Mutating a nanobody against myomesin-2-like

The target is myomesin-2-like, from Amniota, possibly only one domain of it: MRIGGSEEIAWMQICEPTEKDKGKYTFELFDGKDAHKRTIDLSGQAYDDAYAEFQRLKAAAFAEKNRGKVIGGLPDVVTIMEGKTLNLTCTVFGNPDPEVVWFKNEKLLELNDHYVVTLEQGKYASLIIKGVSSEDSGKYSINVKNKYGGEMVDVTVSVYKHGEELPDIKPAASGKARLIPADPAQEPAMSKPAKSGRK

The starting nanobody, numbered sequentially along its chain, is: DVQLVESGGGLVQAGGSLGLSCAASGTIRNIIVVGWYRQAPGKQREMVATSTRGGSTSYADSAKGRFTISRDNAKNTVYLQMNSLKPEDTAVYYCNYLDLDSVNEADDYWGQGTQVTVSS

Modelled complex:
Amino acid sequence: MRIGGSEEIAWMQICEPTEKDKGKYTFELFDGKDAHKRTIDLSGQAYDDAYAEFQRLKAAAFAEKNRGKVIGGLPDVVTIMEGKTLNLTCTVFGNPDPEVVWFKNEKLLELNDHYVVTLEQGKYASLIIKGVSSEDSGKYSINVKNKYGGEMVDVTVSVYKHGEELPDIKPAASGKARLIPADPAQEPAMSKPAKSGRK
Amino acid sequence: DVQLVESGGGLVQAGGSLGLSCAASGTIRNIIVVGWYRQAPGKQREMVATSTRGGSTSYADSAKGRFTISRDNAKNTVYLQMNSLKPEDTAVYYCNYLDLDSVNEADDYWGQGTQVTVSS
């Protein structure tokens, strides 16, 4: 518990509250002559609602910290000459280690002679497109997810032939990641268990 | 310039084992992925196994639990140990090196292939 104040404001903060923090709290203010008391009742439905909201925010912050993410290295737009082999490598994060899946135009990519997908050490994700043709142009997406959620990040790929003018390719948006929600099992409990399980 | 030489293919009975190797020679800059691919008659070439420079591996579903990719960096050689072989594994097997050329481009080197035939 933290307390503080100024000449006109007194406040307190309960950090990481528990059931034991329920109760009536009395603040005493001294004006140089007498103590003046005010009581705040931190029990009942209002406290239960605030406690539930705190637990929800705590769980959400933990999920946001640990969810699947693309940290860097993935460009918004790539141009490449026909016949070359494209390498898209980025750094990913997640705790636990994320699952990584690649899409082209919203369809799942499969491993074969043309596409190579790797994930090194749960950390370095690559999509390799061998011997690109004009049919390889399109929107590619990496999906990086674990049980706390994830994100999906797009790359626009434009394949050109020697001597062709490059098309003016721009993402429809600023290239922001599209968030993927956590699995439902990561939501906070809203009520105290009837069985209090020790550990 | 990189040259890849596969060896170890041949005829084997179903349930048997076979080890493939692929020796690389020439100037290699920065290998991102080495791998084994196969092509059965009338089918597209498909990935069998890949290994990154850091040793992370990936396998096709048909190969998981039966095949093992490994490498010997001192010899510039990549291996594929194939166990519990099935007639469906009959194909020409190719090794493949992806050698980084620039940030978004790689050189794609292939061997000539080695035939693996699994009889029932």
């Amino acid at each position: 518990m933290r307390i503080g104040g100024s000449e006109e404001i007194a406040w307190m903060q309960i950090c990481e509250p528990t059931e034991k923090d329920k109760g009536k709290y009395t603040f005493e203010l001294f004006d140089g002559k007498d103590a003046h008391k005010r009581t705040i009742d931190l029990s009942g439905q209002a406290y239960d609602d605030a406690y539930a909201e705190f637990q929800r925010l705590k769980a959400a912050a933990f999920a946001e910290k640990n969810r699947g993410k693309v940290i860097g290295g993935l460009p918004d737009v790539v141009t490449i000459m026909e016949g070359k082999t494209l390498n898209l490598t980025c750094t990913v994060f997640g705790n636990p280690d994320p699952e990584v899946v690649w899409f082209k135009n919203e369809k799942l990519l499969e491993l074969n002679d043309h596409y190579v997908v790797t994930l090194e050490q749960g950390k370095y994700a690559s999509l390799i497109i061998k011997g690109v043709s004009s049919e390889d142009s399109g929107k590619y997406s990496i999906n990086v997810k674990n049980k706390y959620g994830g994100e999906m990040v797009d790359v626009t790929v434009s394949v050109y032939k020697h001597g062709e003018e490059l098309p003016d390719i721009k993402p429809a948006a600023s290239g922001k990641a599209r968030l993927i929600p956590a699995d439902p099992a990561q939501e906070p409990a809203m009520s105290k268990p009837a069985k209090s399980g020790r550990k | 310039d990189v040259q890849l030489v596969e060896s170890g293919g041949g005829l084997v009975q179903a349930g048997g084992s076979l080890g493939l190797s692929c020796a690389a020679s020439g100037t290699i800059r920065n290998i991102i992925v080495v791998g084994w691919y196969r092509q059965a008659p009338g089918k597209q070439r498909e990935m069998v196994a890949t290994s990154t420079r850091g040793g992370s591996t990936s396998y096709a579903d048909s190969a998981k639990g039966r095949f093992t990719i490994s490498r010997d960096n001192a010899k510039n050689t990549v291996y594929l140990q194939m166990n519990s072989l099935k007639p469906e594994d009959t194909a020409v097997y190719y090794c493949n090196y992806l050698d980084l050329d620039s940030v978004n481009e790689a050189d794609d080197y292939w061997g000539q292939g080695t035939q693996v035939t699994v009889s029932s």

All structures and binding outcomes described here come from computation, not from measurement.

Design 1. Asn104Tyr + Ala106Leu, both in CDR3, is expected to enhance affinity over the starting nanobody. Tyr104 keeps the backbone pairing with target Asn87 and the contact with Val78, trading a further hydrogen bond to Asn87 for packing against Pro75. Leu106 keeps alanine's backbone bond to target Thr85 and adds packing against Thr85, Asn87 and Ile128. Binder Leu98 loses contact with target Lys130. Greater nonpolar burial plausibly explains the gain, though neither mutation can be credited alone. This design becomes the incumbent.

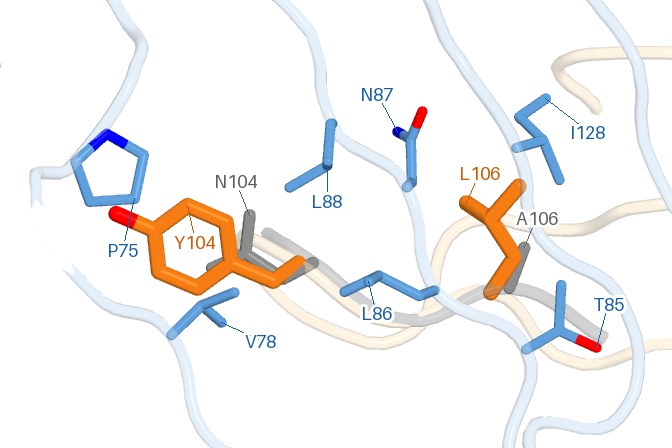
Asn104Tyr + Ala106Leu near target Pro75, Val78, Thr85, Asn87 and Ile128, with old side chains in gray, new ones in orange and target residues in blue. Here and below, any dashes link polar atoms that lie close in one sampled model; only those that persist from model to model count as bonds in the text.

Design 2. Ile28Leu + Asn30Asp is predicted to be beneficial. Neither CDR1 position makes a lasting contact with the target before or after, so the contacts do not explain the result. Both mutations are carried into the new incumbent.

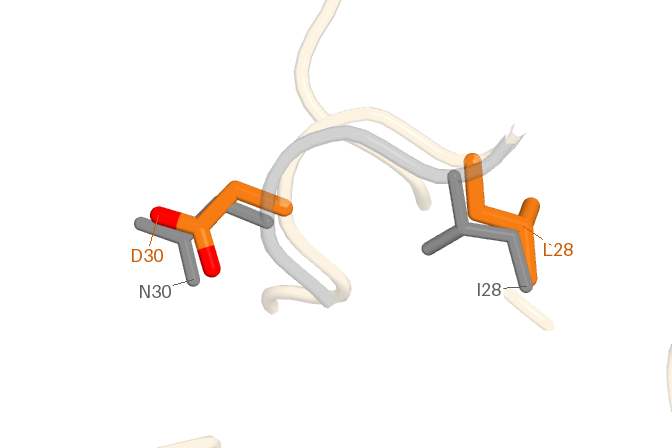
Ile28Leu + Asn30Asp, with no target residue near enough to draw.

Design 3. Tyr104Ile is predicted to be neutral. Isoleucine gives up target Pro75 and Val78 and rests against Leu86 instead, while the backbone pairing with Asn87 persists. Framework Arg45 also gains a salt bridge to target Asp113. An aromatic ring therefore seems dispensable at 104, perhaps because another nonpolar contact can replace it. The incumbent keeps Tyr104.

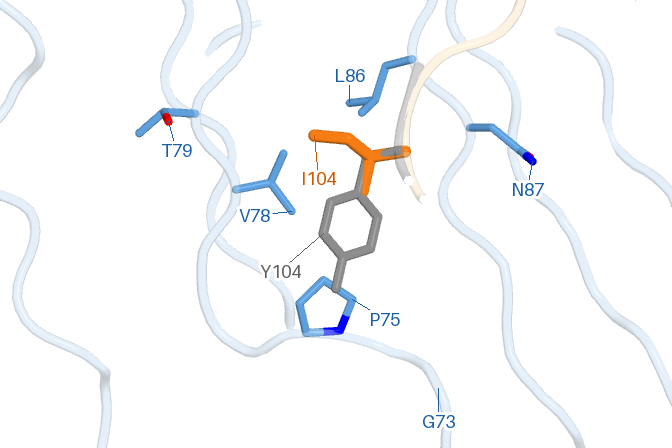
Tyr104Ile beside target Pro75, Val78, Leu86 and Asn87.

Design 4. Gly54Asn + Asn96Phe is expected to reduce affinity sharply, and no reliable complex emerges. In the incumbent, the backbone of CDR2 Gly54 hydrogen-bonds to target Glu120, and CDR3 Asn96 hydrogen-bonds to target Lys130. Phenylalanine cannot supply that side-chain bond, and replacing glycine may restrict the CDR2 turn. Either could be responsible, and neither is kept.

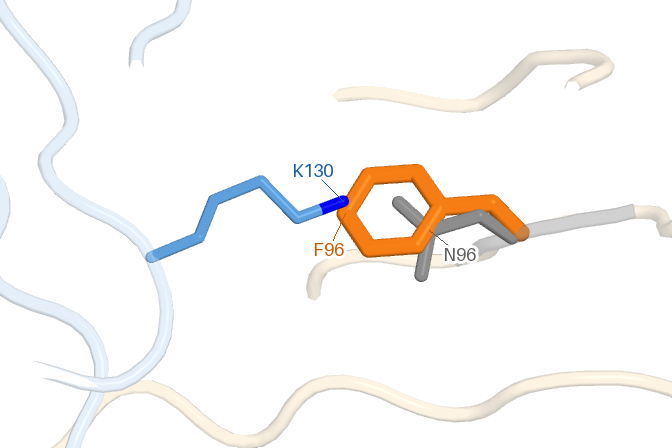
Asn96Phe near target Lys130, with the variant superimposed on the incumbent's pose.

Design 5. With Ile32Lys, the prediction is enhanced affinity. Isoleucine at this CDR1 position has no consistent contact, whereas lysine lies against target Asn87 and Ile128 and hydrogen-bonds to Thr89 and Ser126. Framework Trp110 also picks up contact with target Lys130. Lysine appears to suit this mixed strand surface because its long hydrocarbon stem can pack while its amino group reaches the hydroxyls. The incumbent now includes Lys32.

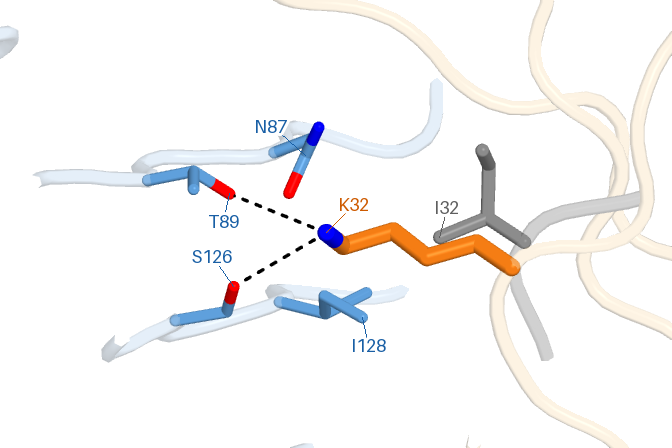
Ile32Lys with target Asn87, Thr89, Ser126 and Ile128.

Design 6. Thr52Arg + Gly54Asp, both in CDR2, is predicted to be strongly deleterious. Thr52 packs against target Thr118 and Glu120 and hydrogen-bonds to Glu120, but arginine retains only Thr118. Asp54 exchanges glycine's backbone bond to Glu120 for a bond to the backbone of target Gln121. Binder Arg53 gains a salt bridge to Glu120, yet Lys32 loses its bond to target Thr89 and Trp110 leaves target Lys130. These distant losses suggest that the larger residues shift the whole binder. The incumbent stands.

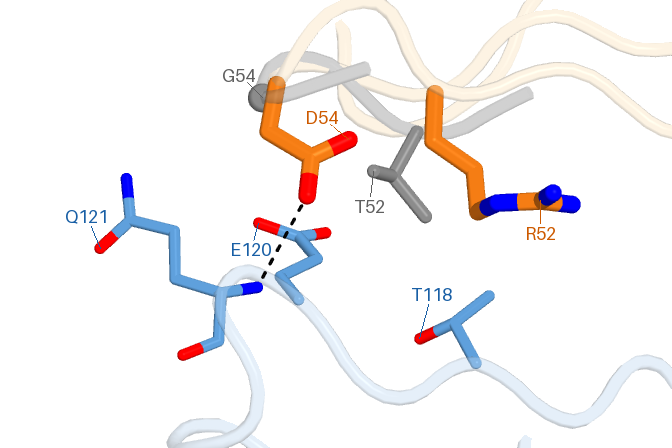
Thr52Arg + Gly54Asp facing target Thr118, Glu120 and Gln121.

Design 7. For Asn96Arg + Glu105Asp in CDR3, a large drop in affinity is expected. The complex cannot be placed with confidence, so only the old contacts offer clues. Arginine would put a positive charge where Asn96 bonds to target Lys130, and aspartate shortens the side chain that rests against target Lys84. Repulsion and lost reach are both plausible, and the pair is discarded.

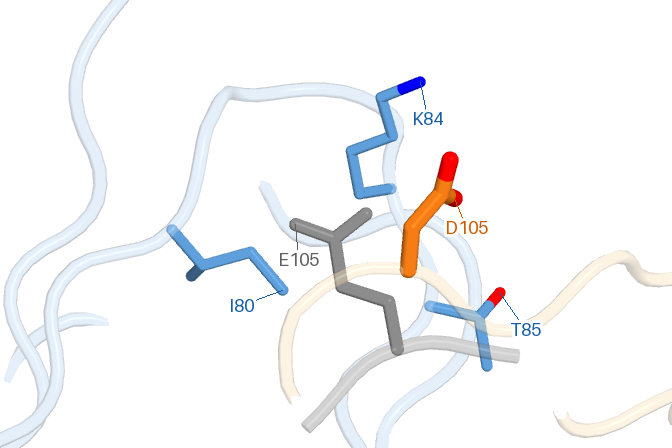
Glu105Asp near target Ile80, Lys84 and Thr85, with the variant overlaid on the incumbent's pose.

Design 8. Lys32Tyr + Leu106Ala is predicted to be highly deleterious, with no dependable binding geometry. In the incumbent, both residues cover target Asn87 and Ile128, and Lys32 also bonds to Thr89 and Ser126. Removing the amino group of one and most of the side chain of the other may undermine this shared patch from both sides. The incumbent is retained.

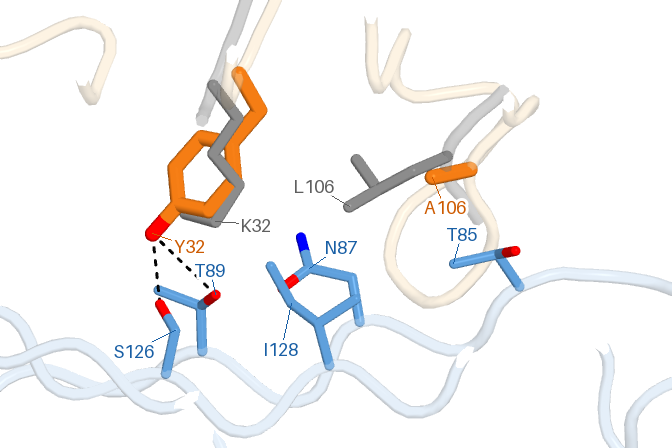
Lys32Tyr + Leu106Ala around target Thr85, Asn87, Thr89, Ser126 and Ile128.

Design 9. Thr52Tyr on its own is expected to reduce affinity greatly. Tyrosine still packs against target Thr118 and Glu120, but the hydrogen bond to Glu120 disappears. Arginine also loses this bond in design 6, which suggests that the site needs a short side chain with its donor close to the backbone. Thr52 stays.

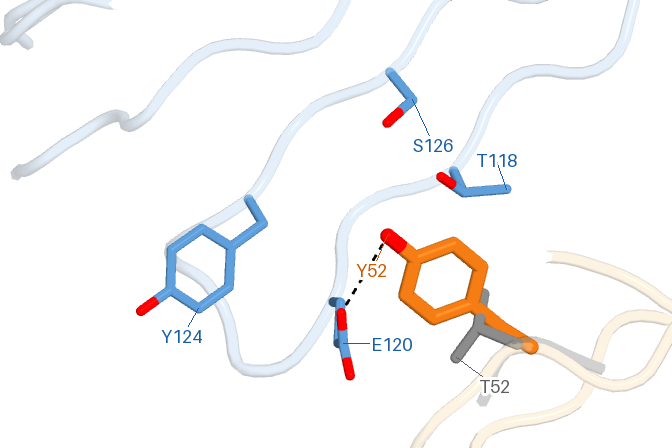
Thr52Tyr among target Thr118, Glu120, Tyr124 and Ser126.

Design 10. A strongly deleterious effect is predicted for Tyr104Leu + Leu106Gln. No trustworthy complex is available to inspect. Leucine removes the ring that meets target Pro75 and Val78, while glutamine brings a polar amide to the spot where Leu106 meets target Ile128. Since isoleucine is tolerated at 104, Gln106 is the likelier cause, although leucine differs in shape and is not tested alone. Both mutations are dropped.

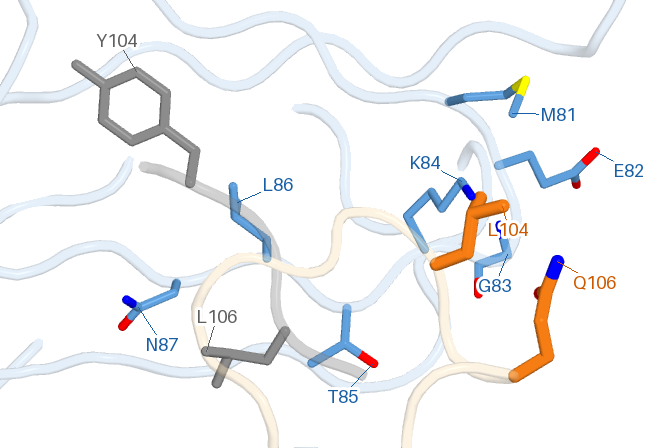
Tyr104Leu + Leu106Gln near target Lys84, Thr85, Leu86 and Asn87, with the variant placed on the incumbent's pose.

Design 11. Arg53Lys + Leu106Ala is expected to reduce affinity. CDR2 position 53 only grazes target Glu120 with either residue. Ala106 keeps its backbone bond and packing with target Thr85 but no longer reaches Asn87 or Ile128. Binder Leu100 gains contact with Asn87, while Glu105 loses target Lys84. The missing leucine packing is the more apparent explanation, and the incumbent is unchanged.

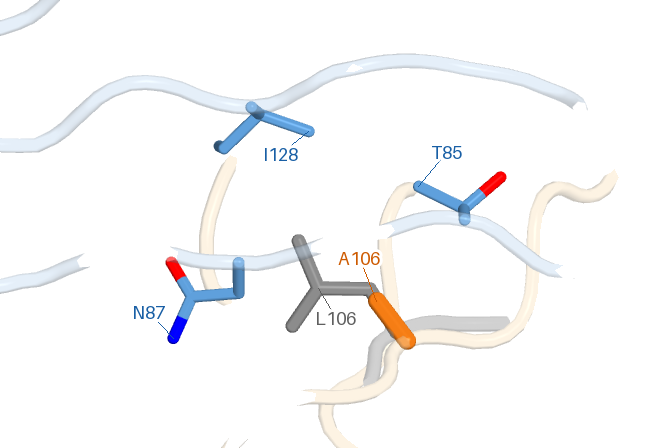
Leu106Ala next to target Thr85, Asn87 and Ile128.

Design 12. Leu98Thr + Glu105His, both in CDR3, is predicted to be severely deleterious. Leu98 sits against target Ile128 and Lys130, which the shorter threonine hardly reaches. His105 meets target Ile80 in place of Lys84, and its charge no longer complements that lysine. Binder Val103 gains a backbone bond to target Asn87, but Trp110 loses Lys130. Thinner packing around Lys130 may contribute, though the two mutations cannot be separated. Neither is adopted.

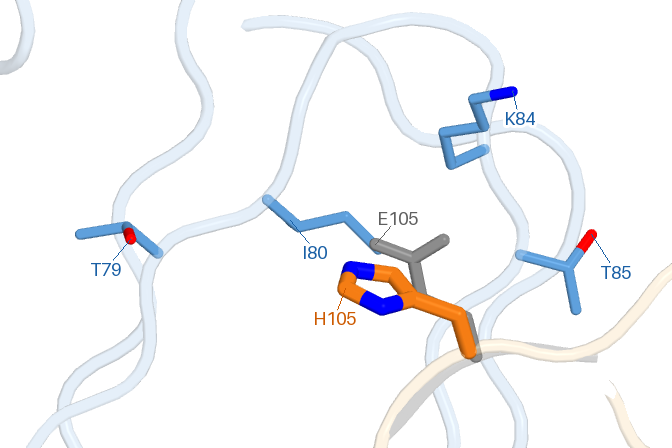
Glu105His alongside target Thr79, Ile80, Lys84 and Thr85.

Design 13. Affinity is expected to fall steeply with Ser56Ala + Asn96Ala, which yields no credible docked arrangement. CDR2 Ser56 only brushes target Leu119, Glu120 and Gln121, whereas Asn96 makes a hydrogen bond to target Lys130 that alanine cannot. Phenylalanine, arginine and alanine at 96 all accompany the same outcome, pointing to a need for that acceptor, although each comes with a second mutation. The incumbent holds.

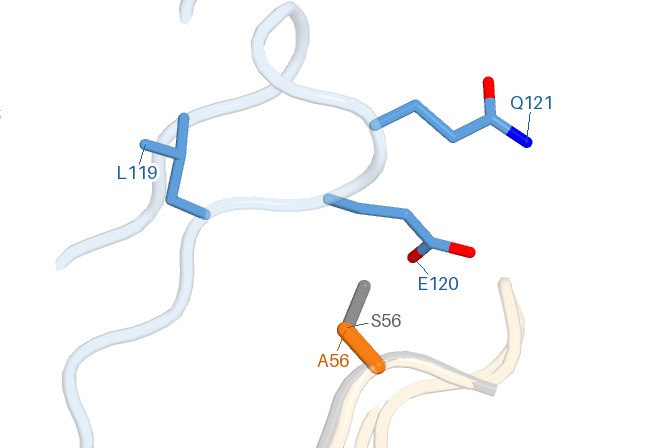
Ser56Ala near target Leu119, Glu120 and Gln121, with the variant superimposed on the incumbent's pose.

Design 14. Lys32Tyr + Leu106Met is predicted to be very deleterious. Methionine reproduces leucine's contacts with target Thr85, Asn87 and Ile128. Tyr32 keeps target Ser126 and Ile128 but loses the Thr89 bond and the Asn87 packing, and binder Asp108 loses its salt bridge to target Lys130. The contacts implicate Tyr32, whose rigid ring may be unable to follow lysine's path, but a cost from methionine is not excluded. The incumbent keeps Lys32 and Leu106.

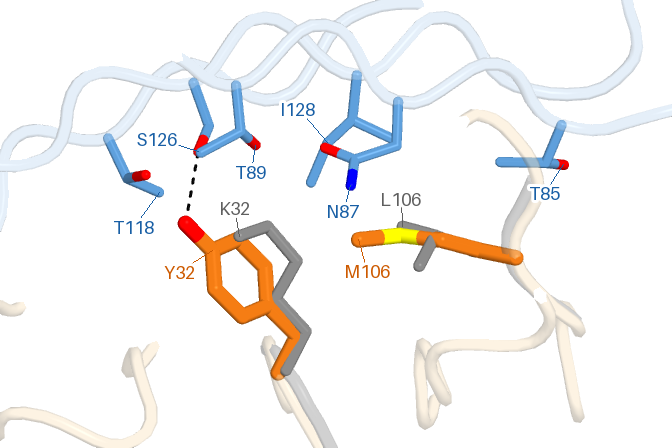
Lys32Tyr + Leu106Met with target Thr85, Asn87, Thr89, Ser126 and Ile128.

Design 15. The single mutation Leu106Tyr is expected to reduce affinity drastically. No convincing complex is found. Leucine fits among target Thr85, Asn87 and Ile128, and a long, flat ring may be too bulky there, disturbing the backbone bond to Thr85. Together with the alanine designs, this suggests a preference for a medium-sized side chain. Leu106 remains.

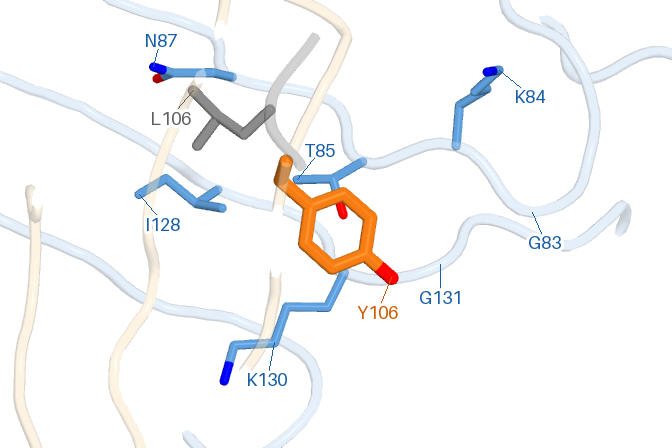
Leu106Tyr amid target Thr85, Asn87, Ile128 and Lys130.

Design 16. The prediction for Ser56Glu + Leu98Val is deleterious. Glu56 engages more than serine does, packing against target Glu120 and bonding to the backbone of Gln121, though it brings two acidic groups together. Val98, like threonine earlier, scarcely reaches target Ile128 and Lys130. Binder Val103 again gains a backbone bond to target Asn87. The added contacts may fail to offset a shorter residue at 98 or repulsion at 56, and the incumbent stays.

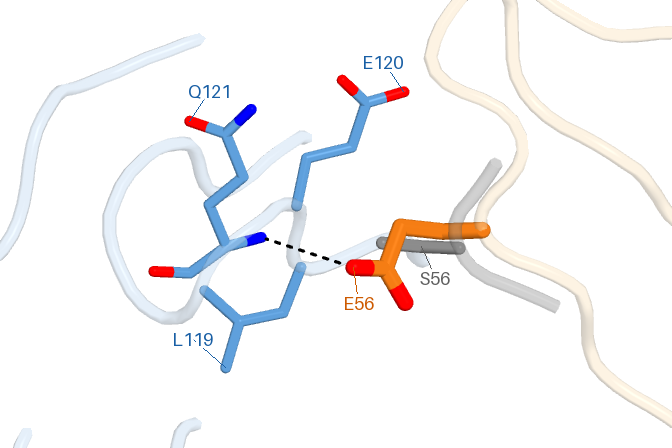
Ser56Glu beside target Leu119, Glu120 and Gln121.

Design 17. Arg53Thr is expected to leave affinity essentially unchanged. Both residues make only marginal contact with target Glu120. Framework Met47 gains a backbone bond to target Asp113, while Trp110 loses target Lys130. The positive charge at 53 seems to contribute little, which supports attributing the loss in design 11 mainly to Leu106Ala. The incumbent keeps Arg53.

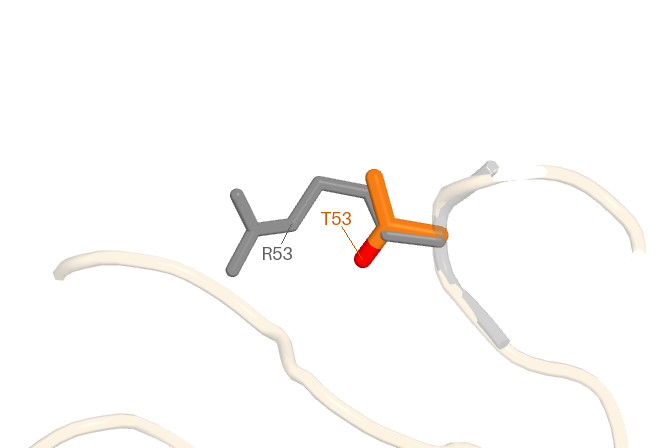
Arg53Thr, with no target residue within drawing range.

Design 18. Ser56Asn + Leu106Glu is predicted to be strongly deleterious, and the binder finds no well-defined position. Ser56 has only glancing contacts around target Glu120, while Leu106 packs closely on target Thr85, Asn87 and Ile128. Burying a carboxylate against Ile128 would probably be costly, although Asn56 may share the blame. The pair is not carried forward.

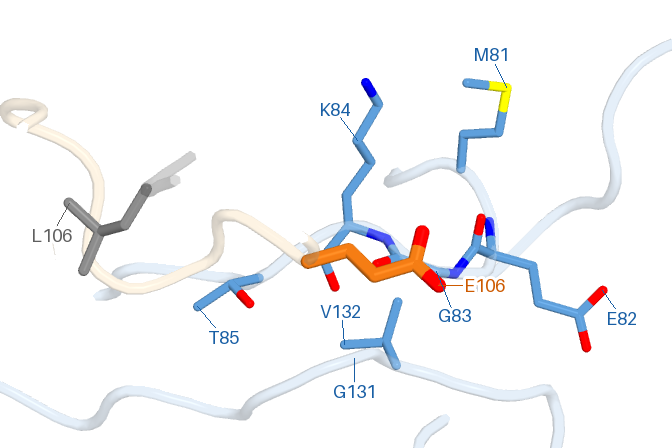
Ser56Asn + Leu106Glu overlaid on the incumbent's pose, with target Gly83, Lys84, Thr85 and Gly131 among the residues drawn.

The best design overall is design 5, which carries Ile28Leu + Asn30Asp + Ile32Lys + Asn104Tyr + Ala106Leu. It is predicted to bind far better than the starting nanobody, with moderate confidence in the modelled interface.

Its sequence is: DVQLVESGGGLVQAGGSLGLSCAASGTLRDIKVVGWYRQAPGKQREMVATSTRGGSTSYADSAKGRFTISRDNAKNTVYLQMNSLKPEDTAVYYCNYLDLDSVYELDDYWGQGTQVTVSS

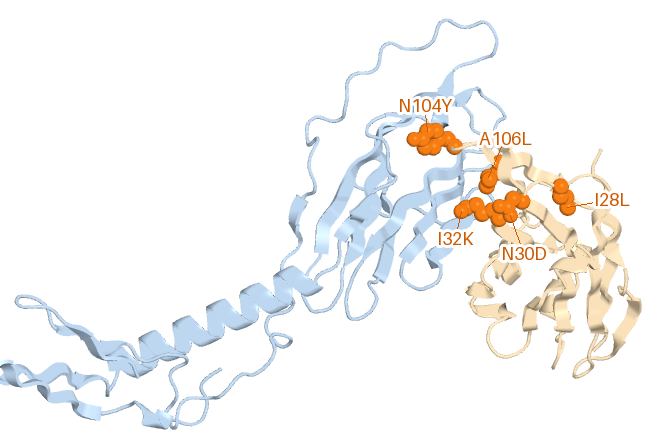
The whole final complex, with the target in pale blue, the binder in pale orange and the side chains that differ from the start as orange spheres.

For this target, the predictions favor a CDR3 that pairs its backbone with target Thr85 and Asn87 through binder positions 106 and 104. Position 106 does best with leucine, a medium-sized nonpolar side chain that reaches target Ile128. Tyrosine there is strongly disfavored, and smaller, polar or acidic residues appear only in poorer combinations than the incumbent. Position 104 accepts tyrosine or isoleucine. At binder position 32, the predictions favor lysine, long and flexible enough to cross target Asn87 and Ile128 and bond to Thr89 and Ser126.

Target Lys130 is a second focus, held by hydrogen bonds from binder Tyr37 and Asn96, a salt bridge from Asp108, and packing from Leu98 and Trp110. The predictions favor keeping a small polar acceptor at 96, leucine's reach at 98 and glutamate at 105 beside target Lys84, though this evidence comes from paired mutations. Framework Tyr37 and Arg45 also meet target Asp113, but neither is varied.

Around target Glu120, the predictions favor a compact CDR2, with threonine donating a hydrogen bond at 52 and glycine at 54. Binder position 53 is more forgiving, while Leu28 and Asp30 help as a pair for reasons the contacts do not reveal. The changes to avoid are bulk at 52 or 106, shortening at 98 or 106, tyrosine at 32, and loss of the polar partners of target Glu120 and Lys130.